A minibinder against a Corynebacterium HTH3-family regulator

The starting design was a 73-residue minibinder of three helices, which laid its second and third helices against a putative transcriptional regulator of the HTH3 family from Corynebacterium.

Target sequence: MTLTSPTTTDHNQDDNADSVIIPAPHPGEILKLGFLEPLAITQYRLAKDLGVSESQISRLVRGQIGLSASLAVRLAAYFGNSAEFWVGIQESHDLFHARQNTDISNIPS

Starting binder: SEEEEILEEEEEEIEEILEEYEKLGNSFGPIFYNLYDDKPDYKGSLKDLVKIFKALKKIFDEYAEEAKKLRSQ

Backbone model:
């Protein structure tokens, strides 16, 4: 069964789709498609300006590593937005996948 | 002035995207709110901010459609 809810066993998934509203893009995809491409900033230039390696930026945008809090702070300073934006994207990504991949049927509620 | 009209137009575009995502009643609204509210002054311009908001909207729209397809299987 696709995303959630071992208690909903049928195939009428619209109810579950509503309960899992947010898609969970990787923070690297948000950085690449939401910021770098629209603003015409290369990964090389970003890495140089942030004081981090090109390899770290490349792996992040490919989804091979997660976004650390330290890098979130650097990105926020660079783009003039909040570190909470970047941390929140990573959090949503992690929780979306954790909810899909974690069996909680044995946990008392 | 012309500068004032351009800023007003750009602010309206951002507000339209925010309104759309608030209507969805999901966590996308807080994500966009954190981008705009905490530090909206990207060192470029409001035009650059509009580019970011539009790009983010495209990403989240595509993910919302993909999630919908997966749940209808």
């Amino acid at each position: 069964m696709t995303l959630t809810s071992p208690t909903t066993t049928d195939h009428n998934q619209d109810d579950n789709a509503d309960s899992v509203i947010i898609p969970a893009p990787h923070p690297g995809e948000i950085l690449k498609l939401g910021f770098l491409e629209p603003l015409a900033i290369t990964q090389y230039r970003l890495a140089k300006d942030l004081g981090v390696s090109e390899s770290q930026i490349s792996r992040l945008v490919r989804g091979q590593i997660g976004l650390s809090a330290s890098l979130a702070v650097r990105l926020a300073a660079y783009f003039g937005n909040s570190a909470e934006f970047w941390v929140g994207i990573q959090e949503s990504h992690d929780l979306f996948h954790a909810r899909q991949n974690t069996d909680i049927s044995n946990i008392p509620s | 002035s012309e500068e004032e009209e351009i800023l007003e137009e750009e602010e309206e575009e951002i507000e339209e995207i925010l309104e759309e995502y608030e209507k969805l009643g999901n966590s996308f609204g807080p994500i966009f709110y954190n981008l705009y509210d905490d530090k909206p002054d990207y060192k470029g311009s409001l035009k650059d901010l509009v580019k970011i908001f539009k790009a983010l909207k495209k990403i989240f729209d595509e993910y919302a459609e993909e999630a919908k397809k997966l749940r209808s299987q």

Binder helix 3 supplied most of the interface. Its Asp48, Ile52, Ala55 and Leu56 followed a largely nonpolar helical surface formed by target Leu39, Pro38, Phe35, Gly34 and Ile30. Further along, binder Ile59, Phe60 and Tyr63 gathered around target Pro25, with the tyrosine hydrogen-bonded to target Glu29. On binder helix 2, Phe28 met target Ile22, while binder Ile31 and Leu35 shared target Phe85. From the connecting loop, binder Tyr42 reached target Leu39 and Phe79.

All structures here were generated by a model, and all effects on binding were predicted from them rather than measured. Each step applied substitutions to the best binder so far, called the working design, and was judged against it.

1. The short version for L18I+D48Q: far worse predicted binding. Binder Leu18, in helix 1, had made no lasting contact with the target, whereas binder Asp48, in helix 3, had rested against target Leu39. The variant could not be placed on the target with confidence, so there were no new contacts to interpret. A beta-branched isoleucine may have disturbed the helical bundle, or the longer, neutral glutamine may have fitted poorly. Neither was kept.

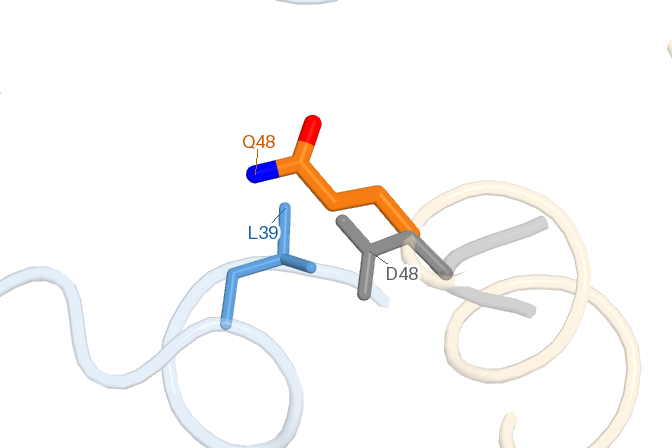
D48Q beside target Leu39, with the old side chain in gray, the new one in orange and the target in blue. Only one of the repeated predictions is pictured each time, with dashes for its possible hydrogen bonds; only those that persist from model to model count as bonds in the text.

2. The predicted interaction between the target and the G25Y+N26G variant was essentially unaffected. Neither binder loop position had engaged the target before. The new tyrosine lay against target Ile22 and the glycine grazed it, but the binder shifted, and its Tyr42 left target Leu39 and Phe79. Covering one nonpolar patch may simply have offset uncovering another. The starting design remained the working design.

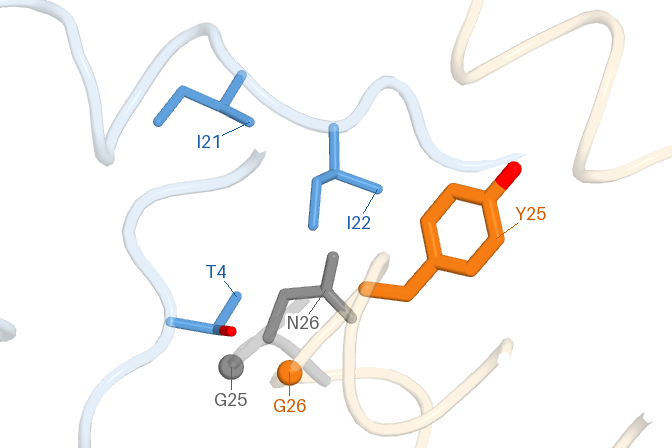
G25Y and N26G, shown with target Thr4, Ile21 and Ile22.

3. With F28W+L56V, the modelled hold of the binder on the target was about unchanged. In helix 2, the larger indole exchanged target Ile22 for target Ala24, Pro25, Ile89 and Ser92. In helix 3, the shorter valine kept target Ile30 but no longer reached Gly34, and binder Tyr42 lost target Leu39. The gains and losses may have cancelled, or both substitutions may have mattered little. They were not carried forward.

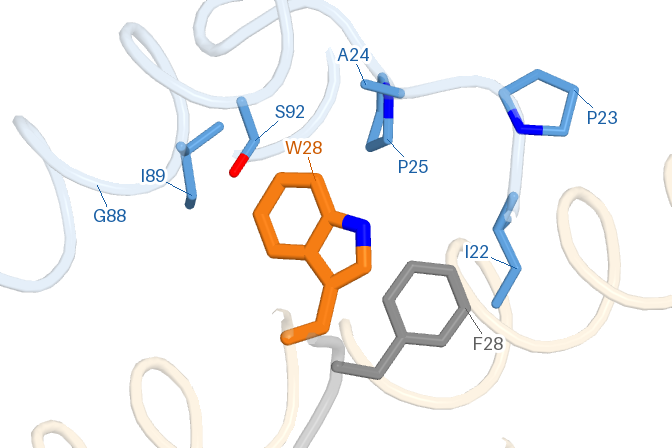
F28W among target Ile22, Ala24, Pro25, Ile89 and Ser92.

4. Carrying D48V+F60M, the binder was predicted to interact more weakly with the target than the working design did. Valine only brushed target Leu39, and methionine retained neither of the contacts that binder Phe60 had made with target Pro25 and Ile30. The pose moved, separating binder Tyr42 from target Phe79. A flexible methionine is plausibly a poor replacement for a flat ring against proline, although the valine may have shared the cost. The pair was dropped.

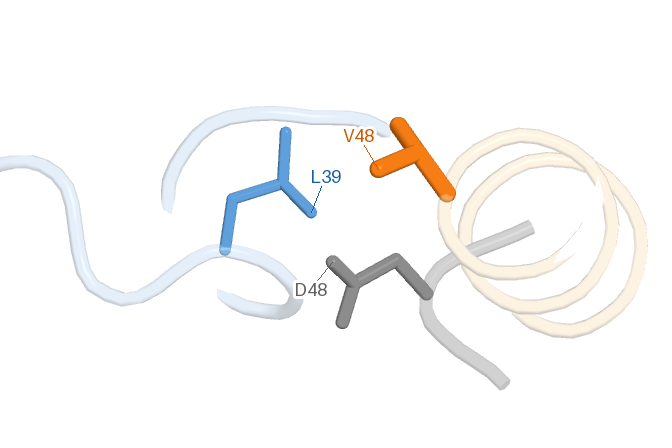
D48V next to target Leu39.

5. The short version for D38G+L70Y: essentially no predicted change. Binder Asp38, in helix 2, had only skimmed target Asn81 and Ser82, and glycine gave up that marginal contact. Binder position 70, late in helix 3, stayed clear of the target as either leucine or tyrosine. Apparently little was at stake at either site in this pose, and the working design stood.

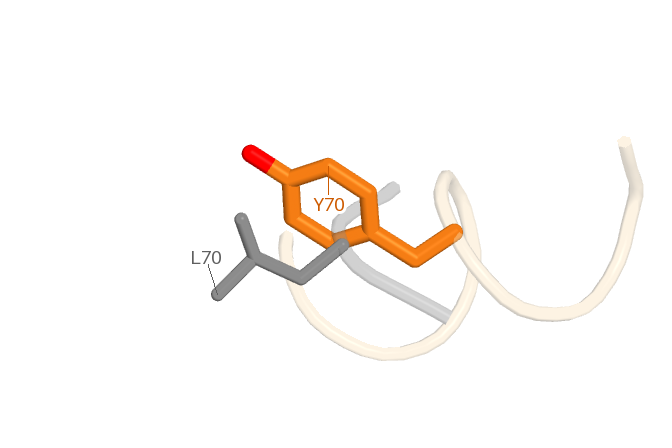
L70Y, with the old binder superimposed on the new pose and no target residue near enough to draw.

6. The computed interaction between the target and the D48Y+Y63P variant suffered badly. Binder Tyr63 had covered target Pro23, Pro25 and Glu29 and hydrogen-bonded to the glutamate, while binder Asp48 had met target Leu39. No reliable pose emerged for the variant. Proline removes the aromatic ring and also the backbone NH that a helix needs, making it a natural suspect, but the bulky tyrosine at 48 could have contributed. Both were discarded.

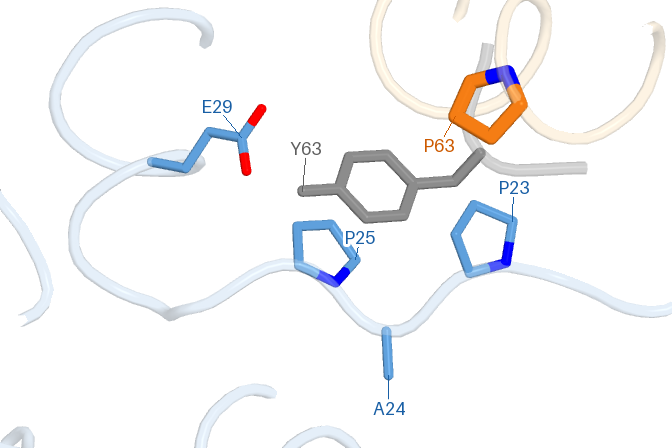
Y63P with target Pro23, Ala24, Pro25 and Glu29.

7. With D41Q+R71K, the binder's expected hold on the target stayed about the same. In a shifted pose, binder loop residue 41 went from a glancing touch on target Gly80 to closer contact and a backbone-to-backbone hydrogen bond. Binder Lys71 just reached target Ser19, where the arginine had found no steady partner. Polar contacts like these may do little more than replace bonds to water. Neither substitution was retained.

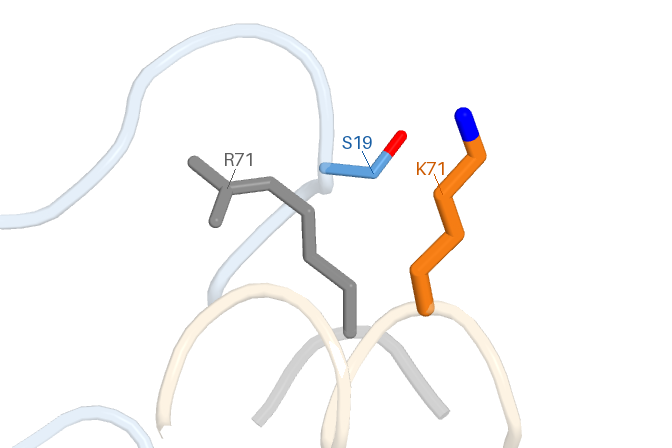
R71K near target Ser19, with the old binder overlaid on the new pose.

8. Carrying N34D+K39Y, the binder formed a predicted interaction stronger than that of the working design. Neither helix 2 substitution made much contact itself. Binder residue 34 lost its faint touch on target Glu84 and Phe85, and the tyrosine grazed target Phe79 and Gly80 where lysine had grazed Gly80 and Asn81. The binder resettled, however, bringing its Asp38 onto target Asn81 and its Lys51 onto target Pro38, while its Tyr42 left target Leu39. The benefit may therefore have been indirect, and it could not be assigned to either substitution alone. Both entered the working design.

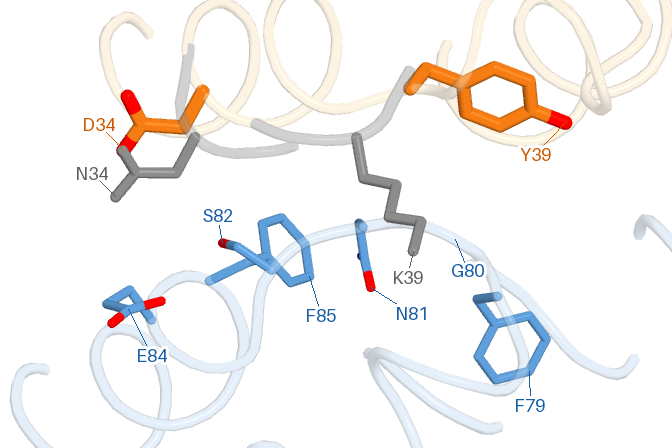
N34D and K39Y alongside target Phe79, Gly80, Asn81, Glu84 and Phe85.

9. The short version for I52V+L56G: much worse computed binding. Binder Val52 still met target Phe35 and Leu39, but glycine at 56 abandoned target Ile30 and Gly34. The recently gained packing of binder Asp38 and Lys51 disappeared, and binder Phe60 came off target Pro25. Since valine at 56 had been tolerated in step 3, the likeliest reading was that removing the side chain altogether left a gap and made helix 3 less rigid. The pair was rejected.

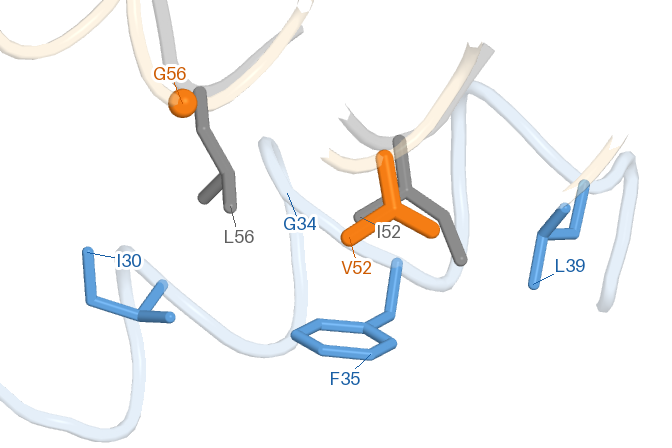
I52V and L56G facing target Ile30, Gly34, Phe35 and Leu39.

10. The modelled interaction between the target and the L35Y+F60Y variant suffered. Binder residue 35 still lay against target Phe35, Asn81 and Phe85, and binder residue 60 against target Pro25 and Ile30, so the contacts did not explain the decline. One possibility was that these mostly nonpolar sites accommodated extra bulk and unpaired hydroxyls poorly. The working design kept its leucine and phenylalanine.

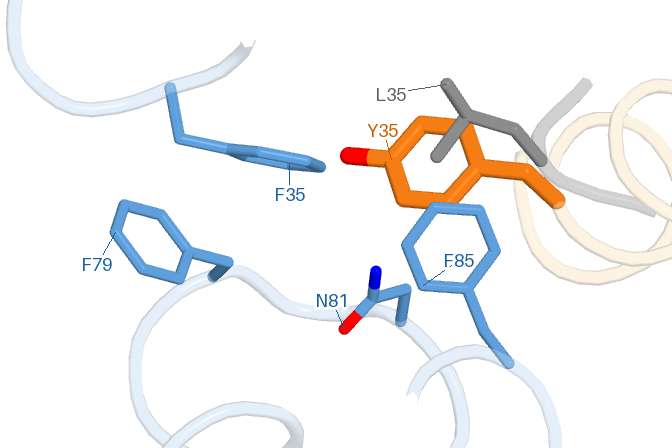
L35Y with target Phe35, Phe79, Asn81 and Phe85.

11. With Y39R+A55Y, the predicted hold on the target loosened sharply. Binder Ala55 had sat close against target Gly34 and Pro38, whereas tyrosine left the glycine and spread over target Leu33, Glu37 and Pro38. Arginine at 39 lost the light contacts with target Phe79 and Gly80, though binder Arg71 gained target Ser19. An alanine opposite a glycine lets two helices approach closely, and a large ring may have spoiled that fit. The arginine's share was unresolved, and neither was kept.

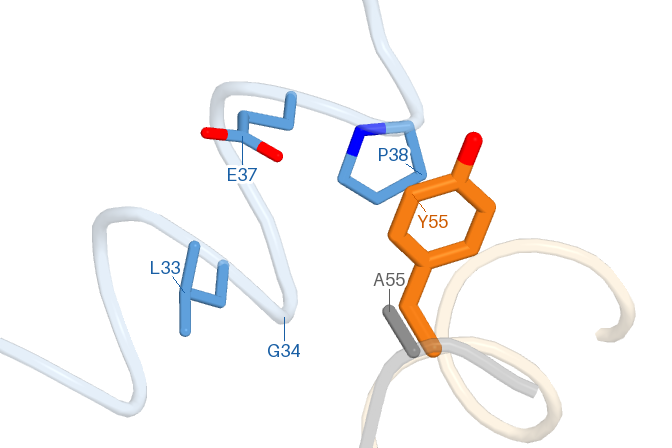
A55Y opposite target Leu33, Gly34, Glu37 and Pro38.

12. Carrying S27N+I31R, the binder was expected to bind more weakly than the working design. In the loop, asparagine brushed target Ile22, which serine had not engaged. In helix 2, arginine traded the isoleucine's contact with target Phe85 for hydrogen bonds to target Ser92 and the backbone of target Gly88. Target Phe35 lost binder Leu35 and gained binder Leu56. The new bonds perhaps failed to repay the lost nonpolar packing and the cost of partly desolvating a charge. This variant was set aside.

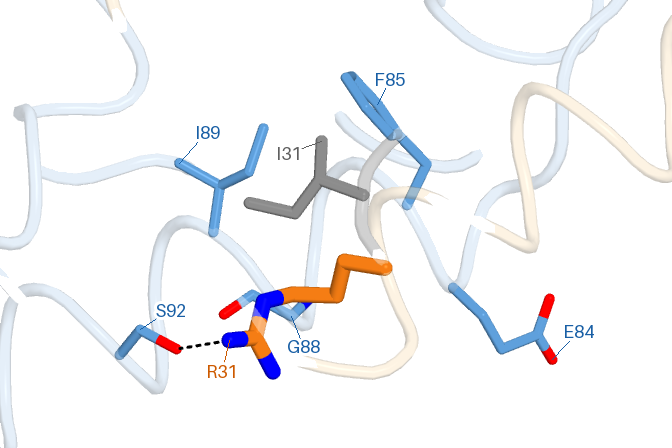
I31R near target Glu84, Phe85, Gly88, Ile89 and Ser92.

13. The short version for D38E+Y63W: predicted binding was far weaker. In the working design, binder Asp38 lay against target Asn81 and hydrogen-bonded to Ser82; the longer glutamate touched the serine without that bond. Tryptophan covered target Pro23, Ala24 and Pro25 but lost the tyrosine's contact and hydrogen bond with Glu29. As the pose shifted, binder Leu35 left target Phe35 and binder Phe60 left target Ile30. One or both of these conservative substitutions seemingly missed the geometry the polar partners required, and the pair was dropped.

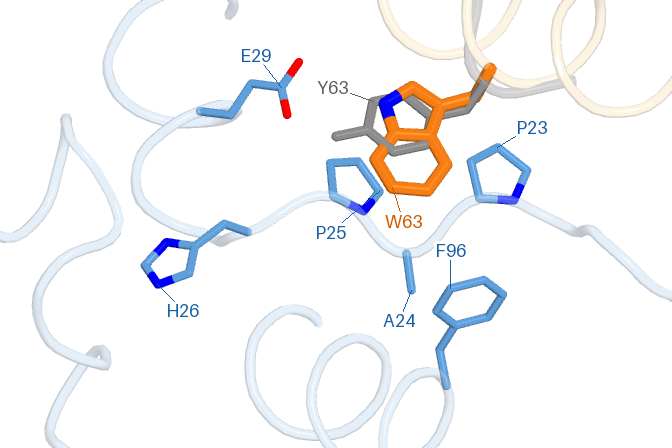
Y63W beside target Pro23, Ala24, Pro25 and Glu29.

14. The interaction between the target and the D38L+Y39S variant was predicted to suffer. Leucine rested on target Gly80 and Asn81, but its side chain could not hydrogen-bond to target Ser82, which paired with binder Asp34 instead. Serine at 39 fell short of target Phe79 and Gly80. The replacement bond apparently did not make up for losing the aspartate, the tyrosine or both, and the working design was unchanged.

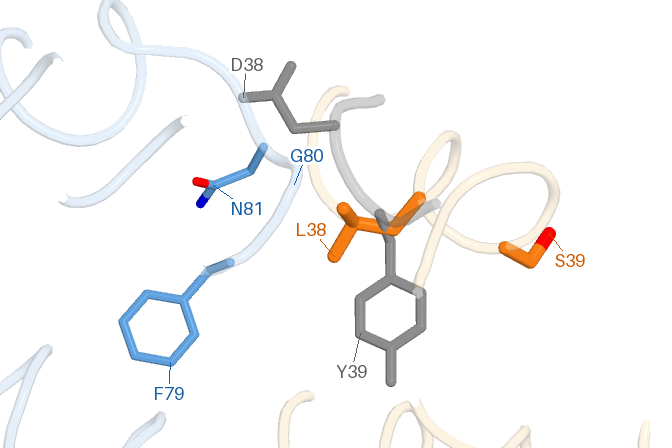
D38L and Y39S by target Phe79, Gly80 and Asn81, with the old binder superimposed on the new pose.

15. With N26D+K68R, the binder's computed hold on the target loosened. Binder loop residue 26 lost a faint contact with target Ser19, and binder residue 68, in helix 3, had no steady partner in either form. So small a change in contacts hardly explained the result. Repulsion from target Asp15 and Asp18 was conceivable, but only a guess. Neither substitution was adopted.

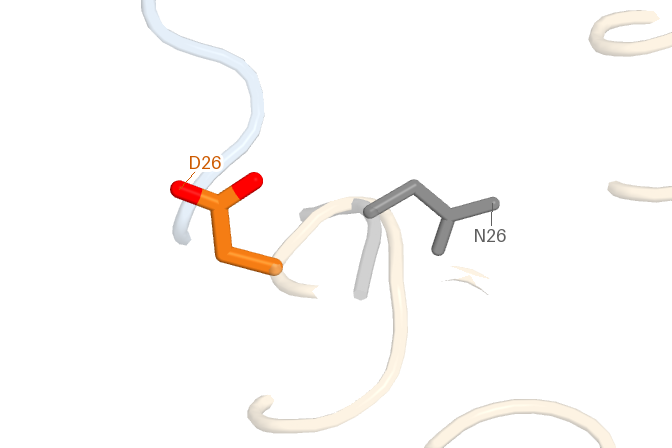
N26D, with the old binder overlaid on the new pose and no target residue within drawing range.

16. Carrying E12K+S27N, the binder was predicted to engage the target more strongly than the working design did. Where binder Ser27 had made no steady contact, asparagine settled against target Ile21 and Ile22 and hydrogen-bonded to the Ile22 backbone. Binder Leu35 lost target Asn81, and binder Ile59 lost target Ile30. An amide suits the free backbone groups of a loop, making it a plausible source of the gain. It had formed no such bond in step 12, so its value may have depended on its companion. Binder residue 12, in helix 1, stayed off the interface, but its charge reversal could also have helped against an acidic target. Both were kept.

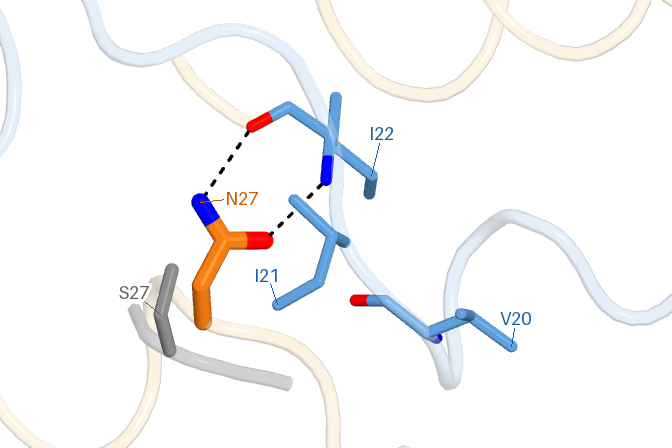
S27N alongside target Val20, Ile21 and Ile22.

The best design overall was thus E12K+S27N+N34D+K39Y, predicted to bind far better than the starting design, with a confidently modelled interface.

Final binder: SEEEEILEEEEKEIEEILEEYEKLGNNFGPIFYDLYDDYPDYKGSLKDLVKIFKALKKIFDEYAEEAKKLRSQ

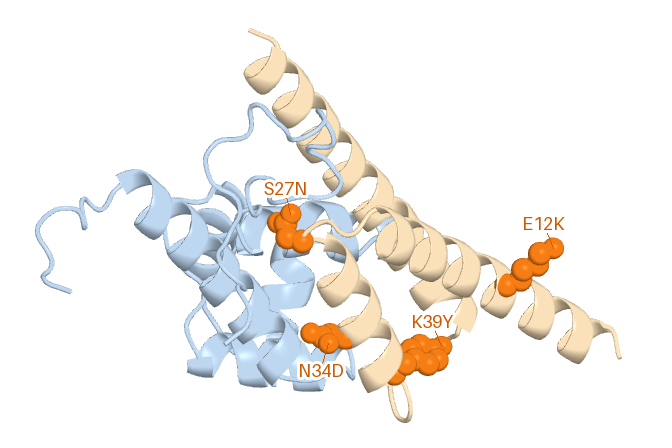
The whole final complex, with the target in pale blue, the binder in pale orange and the side chains that differ from the start as orange spheres.

Because the substitutions came in pairs, the preferences of single positions remain inferences. The predictions favored a closely fitted nonpolar face on binder helix 3: Ile52 against target Phe35 and Leu39, a small Ala55 by target Pro38, an aliphatic side chain at 56 on target Ile30, Ile59 on target Leu33, and Phe60 across target Pro25 and Ile30. Binder Tyr63 offered both a ring for the target's prolines and a hydrogen bond for its Glu29. At the other end, binder Lys51 and Asp48 met target Pro38 and Leu39, and every variant that replaced that aspartate fared worse.

On binder helix 2, the predictions favored an aromatic residue at 28, aliphatic Ile31 and Leu35 on target Phe85, and the binder's Asp34 and Tyr39 together. Short polar side chains suited the flanking target loops, with binder Asn27 bonding to the backbone of target Ile22 and binder Asp38 to target Ser82. The predictions argued against glycine or proline in the contact face of helix 3, bulk at 55, a charged side chain at 31, and even similar-looking replacements at 60 and 63. They favored adding contacts around the edge while leaving the nonpolar center in place.